# Side-chain swaps in a nanobody against ureidoglycolate hydrolase

A glutamate sits on a strand of ureidoglycolate hydrolase, sharing the binding site with a second glutamate and several nonpolar side chains. What should a nanobody place against such a surface? All structures and outcomes here come from computation, and no affinity has been measured.

Target sequence: MRTIKAQKLTAEAFSKYGAFYNLVEPAGNALGSFFNDKVALPVSGNVPVTFSSLVTEKADKMIVNSAEYHNYTGEGILPLDGDVVIHVAPPTKDPVPELTEAFVVPKGTVVKLNTGVWHLGPMPVEEDVVHVLIVLPERVYANDCYVVDYPEEDWIEIEL

Starting nanobody: EVQLAESGGGLVEPGGSLRLSCAASGRLFRRNAFGWGRQAPGKQRELVATITSDGSTSYVDSVKGRFTISRDNAKNTVYLQMNSLKPEDTAVYYCNAGQQYRGRLQILSWGQGTQVTVSS

In silico complex, binder last:
């Protein structure tokens, strides 16, 4: 089983997958106290964008055994009460597990995944349970979610 | 995190029955999926049976009609009833837990395993 290390979120490492911003310690240009337009979520169509809660439980080992992507939206991810790991890969036609990278997303930092990016997670780093805000158009799980399960030879363990 | 403890393994003659139990801990038992896998000597671990949070089950072909997975949410326990046992069912049987995330299973843990031996 291949092993990868979870990386720190930096613009250099993450820019090909999306964007991120620390909402709790904001920096950069602002309109007074409003730090405007830092992370933008691209959405196609007329469906409502929803704010959903994901309850995620810490695993003994962080295993990448599948990935998904969305064709008509990015994805917003915001850990509310603990750090999480996400895994991502470039938006290729078929997944290339060898290109998988993992990132620690600190609580209070919002992540946007670009449309088409292969991904799954989030997985808690330290807390047994973490609550995560997920921002997606409604019913994406029914109409814009394309999943591949990896054969065991392609499984990846993420280490901190 | 989820911790799992298997019991109920042992030696049985061909055609016999055993019931495996898996006591699970964790705050989210009702939301978790569970399964049983097995590993025979010199072979890779194979998943044998799964049960989702809503009670839907699946089995590999080699055990269909002979094995039944079930769960008791009040006792945080998962069972594998094994009937019509064959020598090829000899293996260490492992309980596993996974969390269901948007229709997908993220692996949480495996138990330590319990030995099942089918021989005359």

Numbering runs sequentially along each chain and follows no antibody scheme. Every swap is in the binder, and each mutant is compared with its parent, the best design so far.

## Tyrosine 101 to tryptophan, leucine 108 to asparagine

In CDR3, Tyr101 lies against target Leu54, Leu120, Gly121 and Pro122. Leu108 touches target Glu57 and Ala59 and pairs backbones with Asp60. How do a larger ring and a small amide fare?

Prediction: The mutant ranks lower and cannot be placed reliably on the target. Crowding at 101 or lost packing at 108 could be responsible.

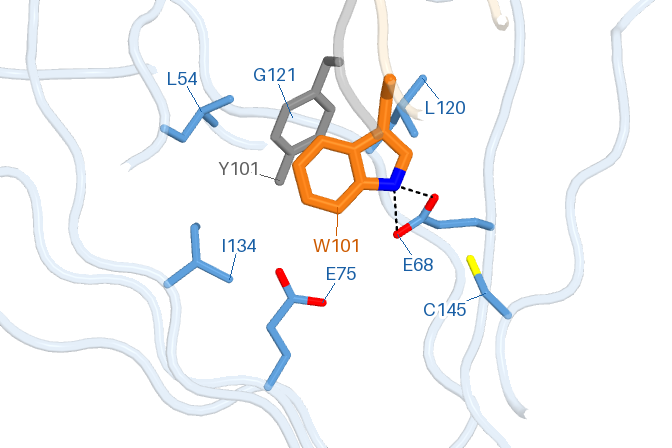
Tyrosine 101 (gray, old) to tryptophan (orange, new), with target residues in blue, including Leu54, Glu68 and Leu120. These views use one predicted model apiece and draw its polar contacts as dashes; a bond that most other predictions lack is treated as absent in the text.

## Arginine 27 to tryptophan, asparagine 32 to leucine

In CDR1, Arg27 rests on target Val129, and Asn32 hydrogen-bonds to target Glu57. What if both become hydrophobic?

Prediction: This is a predicted loss. The modelled binding position is too uncertain to show which swap matters.

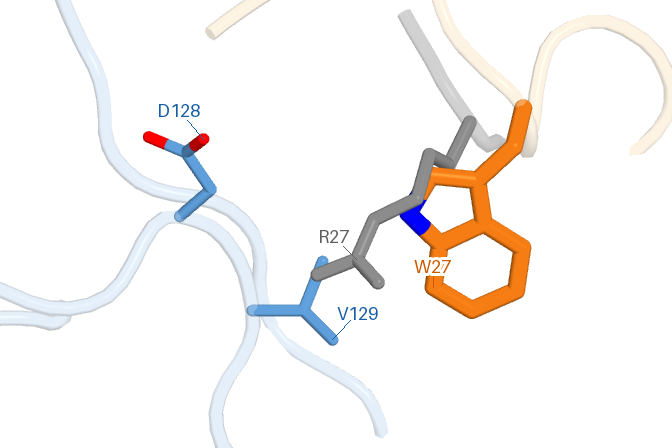
Arginine 27 to tryptophan, beside target Asp128 and Val129.

## Tyrosine 101 to serine

Besides packing its ring, Tyr101 hydrogen-bonds to the backbone of target Gly121. Can a smaller hydroxyl-bearing residue stand in?

Prediction: The swap is computed to be unfavorable, and no dependable complex emerges. Serine is probably too short to fill the space by target Leu54.

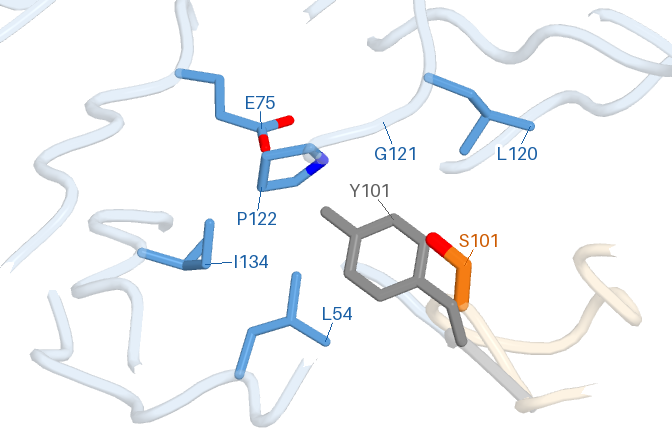
Tyrosine 101 to serine, near target Leu54, Leu120 and Gly121.

## Arginine 104 to serine, isoleucine 107 to leucine

In CDR3, Arg104 touches target Val147, while Ile107 meets target Asn65 and Trp155. What follows from shortening one and reshaping the other?

Prediction: The pair gives a predicted gain and becomes the parent. Ser104 still touches Val147. Leu107 nestles against target Ile63 and Trp155, and its backbone hydrogen-bonds to Asn65. Binder Arg27, Tyr101 and Arg102 also add contacts, so the loops may seat better, though neither swap can be credited alone.

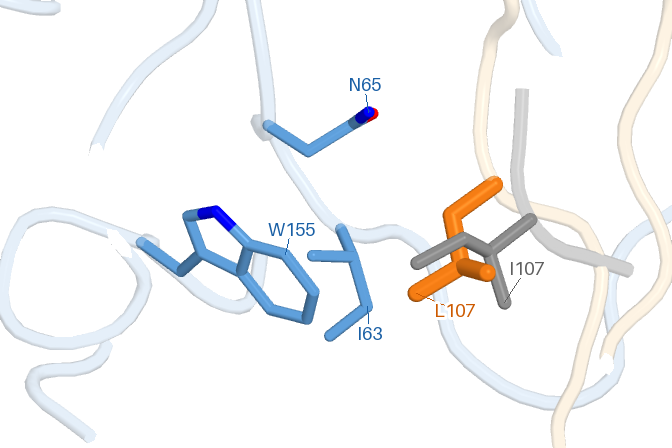
Isoleucine 107 to leucine, with target Ile63, Asn65 and Trp155.

## Arginine 102 to glycine

Arg102 in CDR3 forms salt bridges with target Glu68 and Glu75 and leans on Leu136 and Tyr141. What happens without its side chain?

Prediction: The ranking is essentially unchanged, and the parent stays. Gly102 has no lasting contact, while binder Ser104 shifts to target Leu120 and binder Gln106 bonds to the backbone of target Ile63. The salt bridges may only just repay the cost of immobilizing arginine and stripping its water.

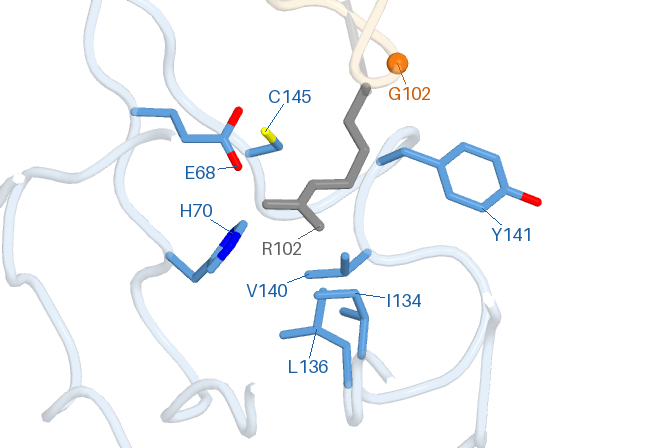
Arginine 102 to glycine, near target Glu68, Leu136 and Tyr141.

## Asparagine 32 to leucine, glycine 98 to methionine, serine 104 to arginine, leucine 107 to isoleucine

Asn32 bonds to target Glu57, and Gly98 in CDR3 has no stable contact. Ser104 touches target Val147, and Leu107 meets target Ile63, Asn65 and Trp155. How does this combination rank?

Prediction: It ranks lower. Arg104 gains a hydrogen bond to target Ser66 and a salt bridge with Asp149, but Leu32 only grazes Glu57, and Ile107 only grazes target Ala59. Undoing the earlier swaps at 104 and 107 plausibly contributes.

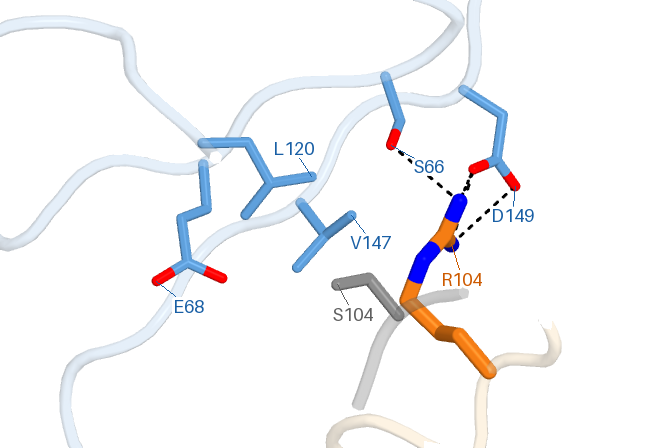
Serine 104 to arginine, near target Ser66, Val147 and Asp149.

## Leucine 28 to isoleucine, glutamine 106 to asparagine

Leu28 in CDR1 covers target Val55, Glu57 and Val129. Gln106 in CDR3 touches target Leu120 and Met123 and bonds to the Gly121 backbone. Do such conservative swaps matter?

Prediction: Together they are computed to be unfavorable. Ile28 retains only Glu57, and Asn106 merely brushes target Asn65 and Met123. Altered branching and shorter reach may each cost packing.

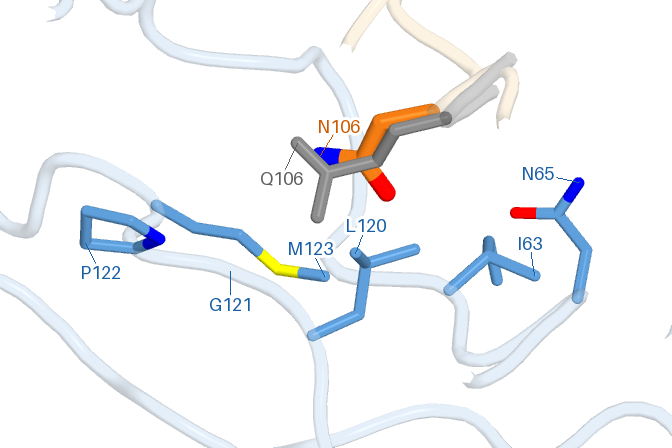
Glutamine 106 to asparagine, near target Asn65, Leu120 and Met123.

## Glycine 98 to phenylalanine

Gly98, near the start of CDR3, makes no persistent contact with the target. What does an aromatic ring do here?

Prediction: The mutant ranks higher and is carried forward. Phe98 makes no stable target contact either, so its effect seems indirect, perhaps through loop shape. Binder Tyr101 now touches target Glu68 and hydrogen-bonds to Glu75, and framework Gln44 bonds to target Glu153. Binder Val2 and Arg27 lose contacts.

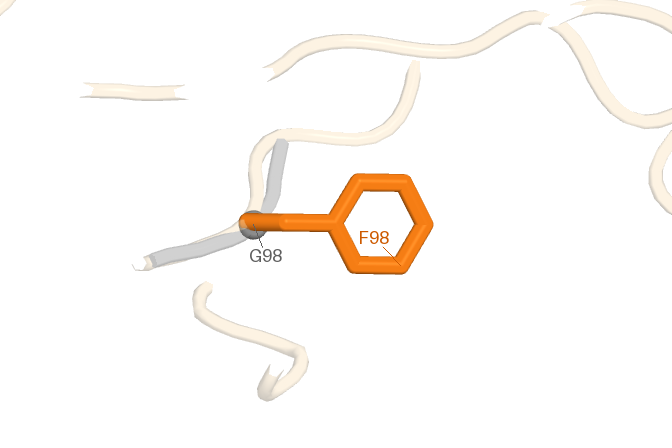
Glycine 98 to phenylalanine, with no target residue close enough to draw.

## Serine 58 to threonine

Ser58 in CDR2 has no regular partner on the target. Does an added methyl group register?

Prediction: The result is about level, so serine stays. Thr58 also lacks a partner, which likely explains the indifference.

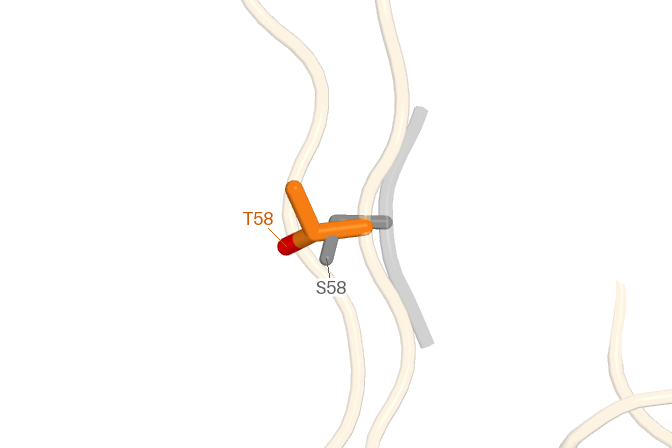
Serine 58 to threonine, with no target residue in drawing range.

## Leucine 28 to arginine, serine 104 to arginine

Leu28 lies on target Glu57 and Val129. Ser104 now hydrogen-bonds to target Glu68 and touches Val147. How does more positive charge fare on this acidic surface?

Prediction: The outcome is a predicted loss. Arg28 forms a salt bridge with target Glu57, and Arg104 with target Asp149. However, the bond from 104 to Glu68 disappears, and binder Tyr101 loses target Glu68 and Glu75. The new charge pairs apparently fail to repay what they displace.

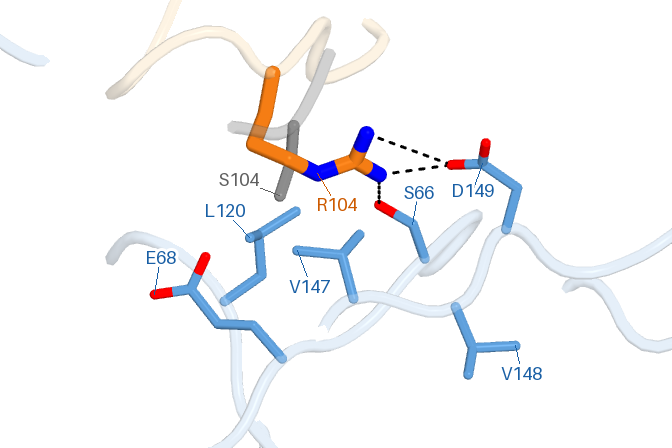
Serine 104 to arginine, with target Glu68, Val147 and Asp149.

## Serine 56 to threonine

Ser56 in CDR2 holds no steady contact with the target. Does branching make a difference here?

Prediction: The swap is roughly neutral and is not kept. Binder Thr56 engages nothing on the target either, so the interface probably does not feel it.

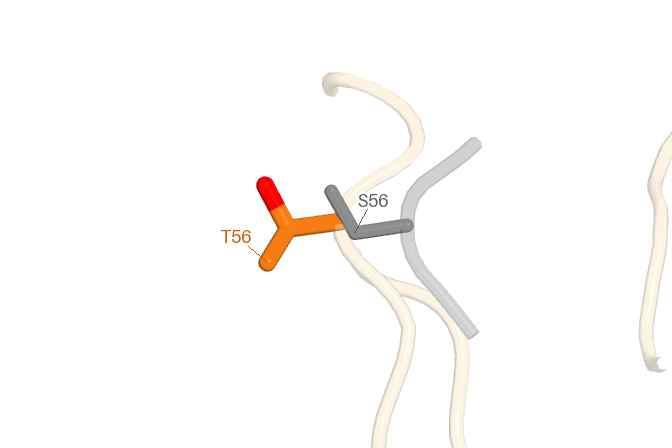
Serine 56 to threonine, with no target residue near enough to show.

## Leucine 28 to isoleucine, serine 104 to leucine

Leu28 contacts target Glu57 and Val129, while Ser104 bonds to target Glu68 beside Val147. What comes of reshaping the first and making the second nonpolar?

Prediction: This mutant ranks lower. Ile28 again keeps only Glu57. Leu104 fits against target Ser66, Leu120 and Val147, but its side chain cannot bond to Glu68, and binder Tyr101 loses target Glu68 and Glu75. Bulk at 104 may disturb this polar cluster, although the swap at 28 could share the blame.

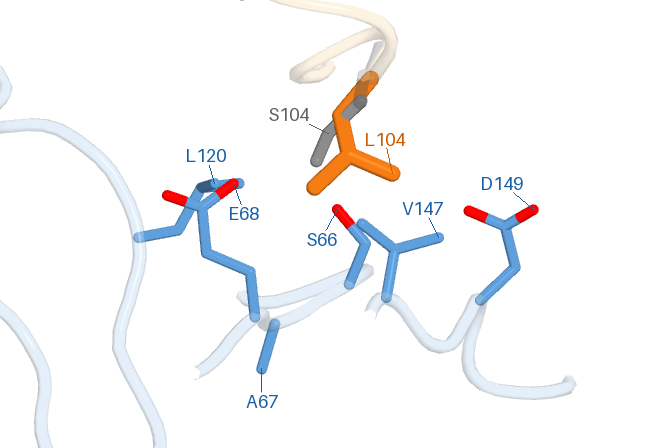
Serine 104 to leucine, near target Ser66, Glu68, Leu120 and Val147.

## Asparagine 32 to leucine, tyrosine 101 to arginine, arginine 102 to glycine, glycine 103 to proline

Asn32 bonds to target Glu57. Tyr101 touches target Leu54, Glu68, Leu120 and Gly121 and bonds to Glu75. Arg102 pairs with target Glu68 and Glu75, and Gly103 skims target Val147. How does the rearranged loop fare?

Prediction: The set is computed to be favorable and becomes the parent. Arg101 takes over the salt bridges while keeping Leu54 and bonding to the Gly121 backbone. Pro103 settles on target Tyr141, Cys145 and Val147, whereas Leu32 and Gly102 make only faint contact. Position 101 may be the better origin for the charge, and proline may stiffen the turn, but their shares are unresolved.

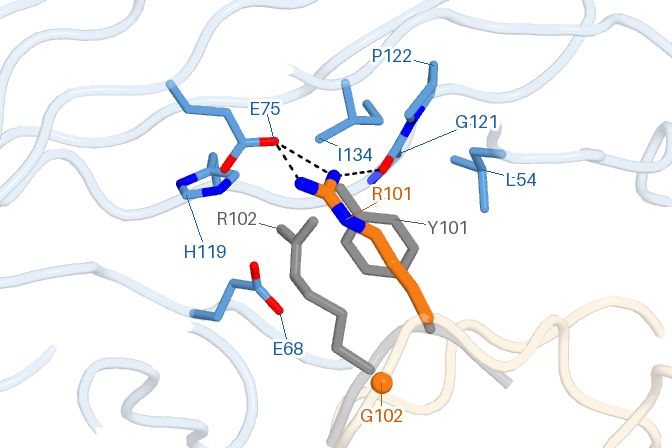
Tyrosine 101 to arginine and arginine 102 to glycine, near target Leu54, Glu68 and Glu75.

## Serine 104 to methionine, leucine 105 to aspartate, leucine 107 to phenylalanine, leucine 108 to phenylalanine

Ser104 bonds to target Glu68, and the backbones of Leu105 and Leu107 bond to target Asn65. Leu107 also lies against target Ile63 and Trp155, while Leu108 meets target Ala59 and Asp60. What do added bulk and an acid do to this stretch?

Prediction: The predicted loss is large, with no trustworthy placement of the binder. Overcrowding, or repulsion from the acidic target, is plausible, but there are no reliable contacts to decide.

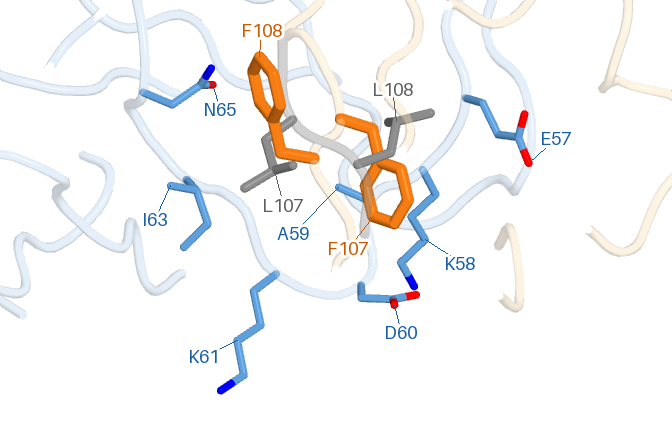
Leucine 107 to phenylalanine and leucine 108 to phenylalanine, overlaid on the parent's pose near target Ala59, Asp60, Ile63 and Asn65.

## Arginine 31 to methionine, arginine 101 to lysine

Arg31 in CDR1 rests on target Val55. Arg101 pairs with target Glu68 and Glu75, touches Leu54 and bonds to Gly121. What does replacing both arginines bring?

Prediction: It brings a predicted gain, and both swaps are kept. Met31 stays on Val55, and Lys101 retains Leu54 and the salt bridges without the Gly121 bond. Binder Gln106 adds hydrogen bonds to target Ile63 and Asn65. Methionine may better suit the nonpolar valine, or lysine may fit the glutamates more easily.

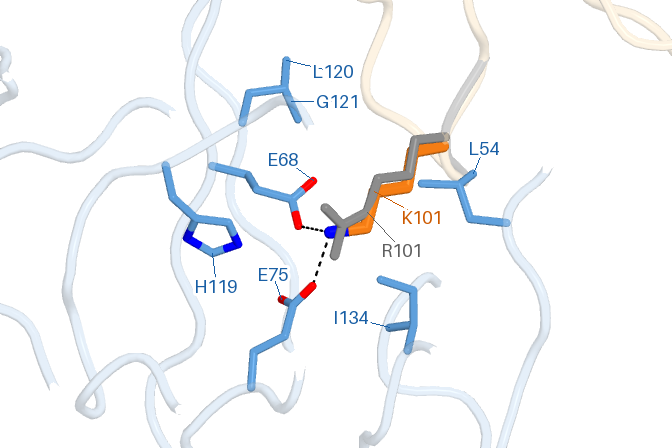
Arginine 101 to lysine, with target Leu54, Glu68 and Glu75.

## Arginine 27 to glutamate

Arg27 now only brushes target Asp128 and Val129. Does reversing its charge matter?

Prediction: The ranking hardly moves, and the parent is retained. Glu27 makes no lasting contact, suggesting that this position contributes little in this parent.

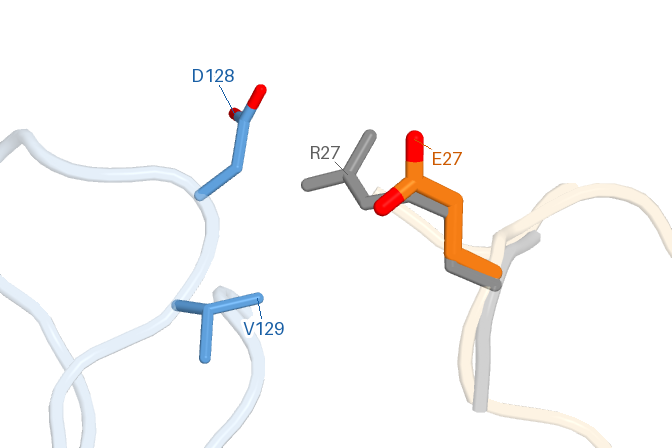
Arginine 27 to glutamate, beside target Asp128 and Val129.

## Serine 104 to glycine, leucine 107 to asparagine, leucine 108 to methionine, serine 109 to tyrosine

Ser104 bonds to target Glu68, and Leu107 meets target Ile63, Asn65 and Trp155. Leu108 pairs backbones with target Asp60, which binder Ser109 also touches. Where does this mutant land?

Prediction: It ranks far lower. Gly104 loses the Glu68 bond, Asn107 keeps Asn65 but leaves Ile63 and Trp155, and Met108 loses the backbone pairing. Tyr109 still touches Asp60. Lost nonpolar packing and lost hydrogen bonds probably add up.

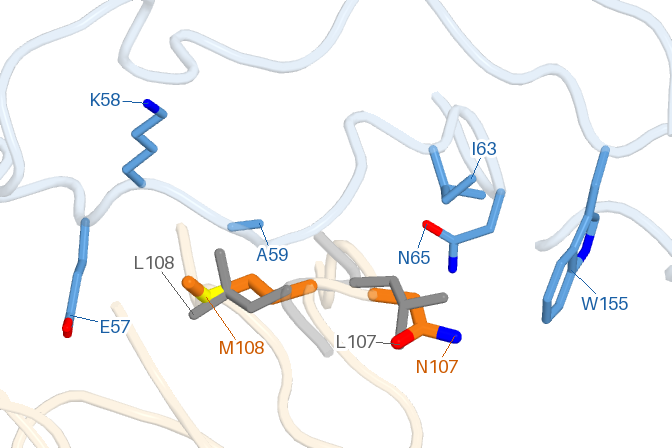
Leucine 107 to asparagine and leucine 108 to methionine, near target Ala59, Ile63, Asn65 and Trp155.

## What the target wants

The best design overall is the mutant that introduces Met31 and Lys101, inheriting Leu32, Phe98, Gly102, Pro103, Ser104 and Leu107. It ranks far higher than the start, and its interface is predicted with confidence.

Final nanobody: EVQLAESGGGLVEPGGSLRLSCAASGRLFRMLAFGWGRQAPGKQRELVATITSDGSTSYVDSVKGRFTISRDNAKNTVYLQMNSLKPEDTAVYYCNAFQQKGPSLQLLSWGQGTQVTVSS

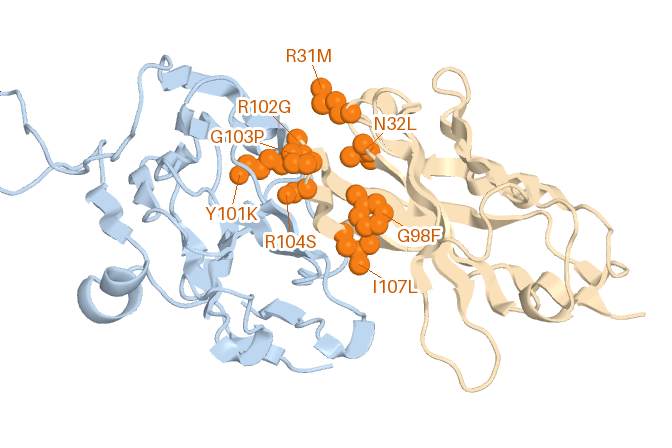
The final complex, with the target pale blue, the binder pale orange and side chains that differ from the start as orange spheres.

The predictions favor an interface carried mainly by CDR3. Position 101 is best served by a long, positive side chain that passes target Leu54 to reach Glu68 and Glu75. Beside it, the favored design puts proline at 103 against target Tyr141, Cys145 and Val147, and a small hydrogen-bonding serine at 104. Phenylalanine is preferred to glycine at 98, apparently for indirect reasons.

Farther along, the models favor glutamine at 106 for reach, leucine at 107 against target Ile63 and Trp155, and leucine at 108, with backbone bonds to target Asn65 and Asp60 intact. In CDR1, nonpolar Leu28 and Met31 cover target Val55. Most of these preferences rest on swaps made in groups.

The predictions discourage serine at 101, and combinations that put bulk at 104, replace Leu28, or replace Leu107 and Leu108 together. They give no reason to pursue extra salt bridges at the expense of existing contacts, or small swaps in CDR2 where the binder does not engage the target.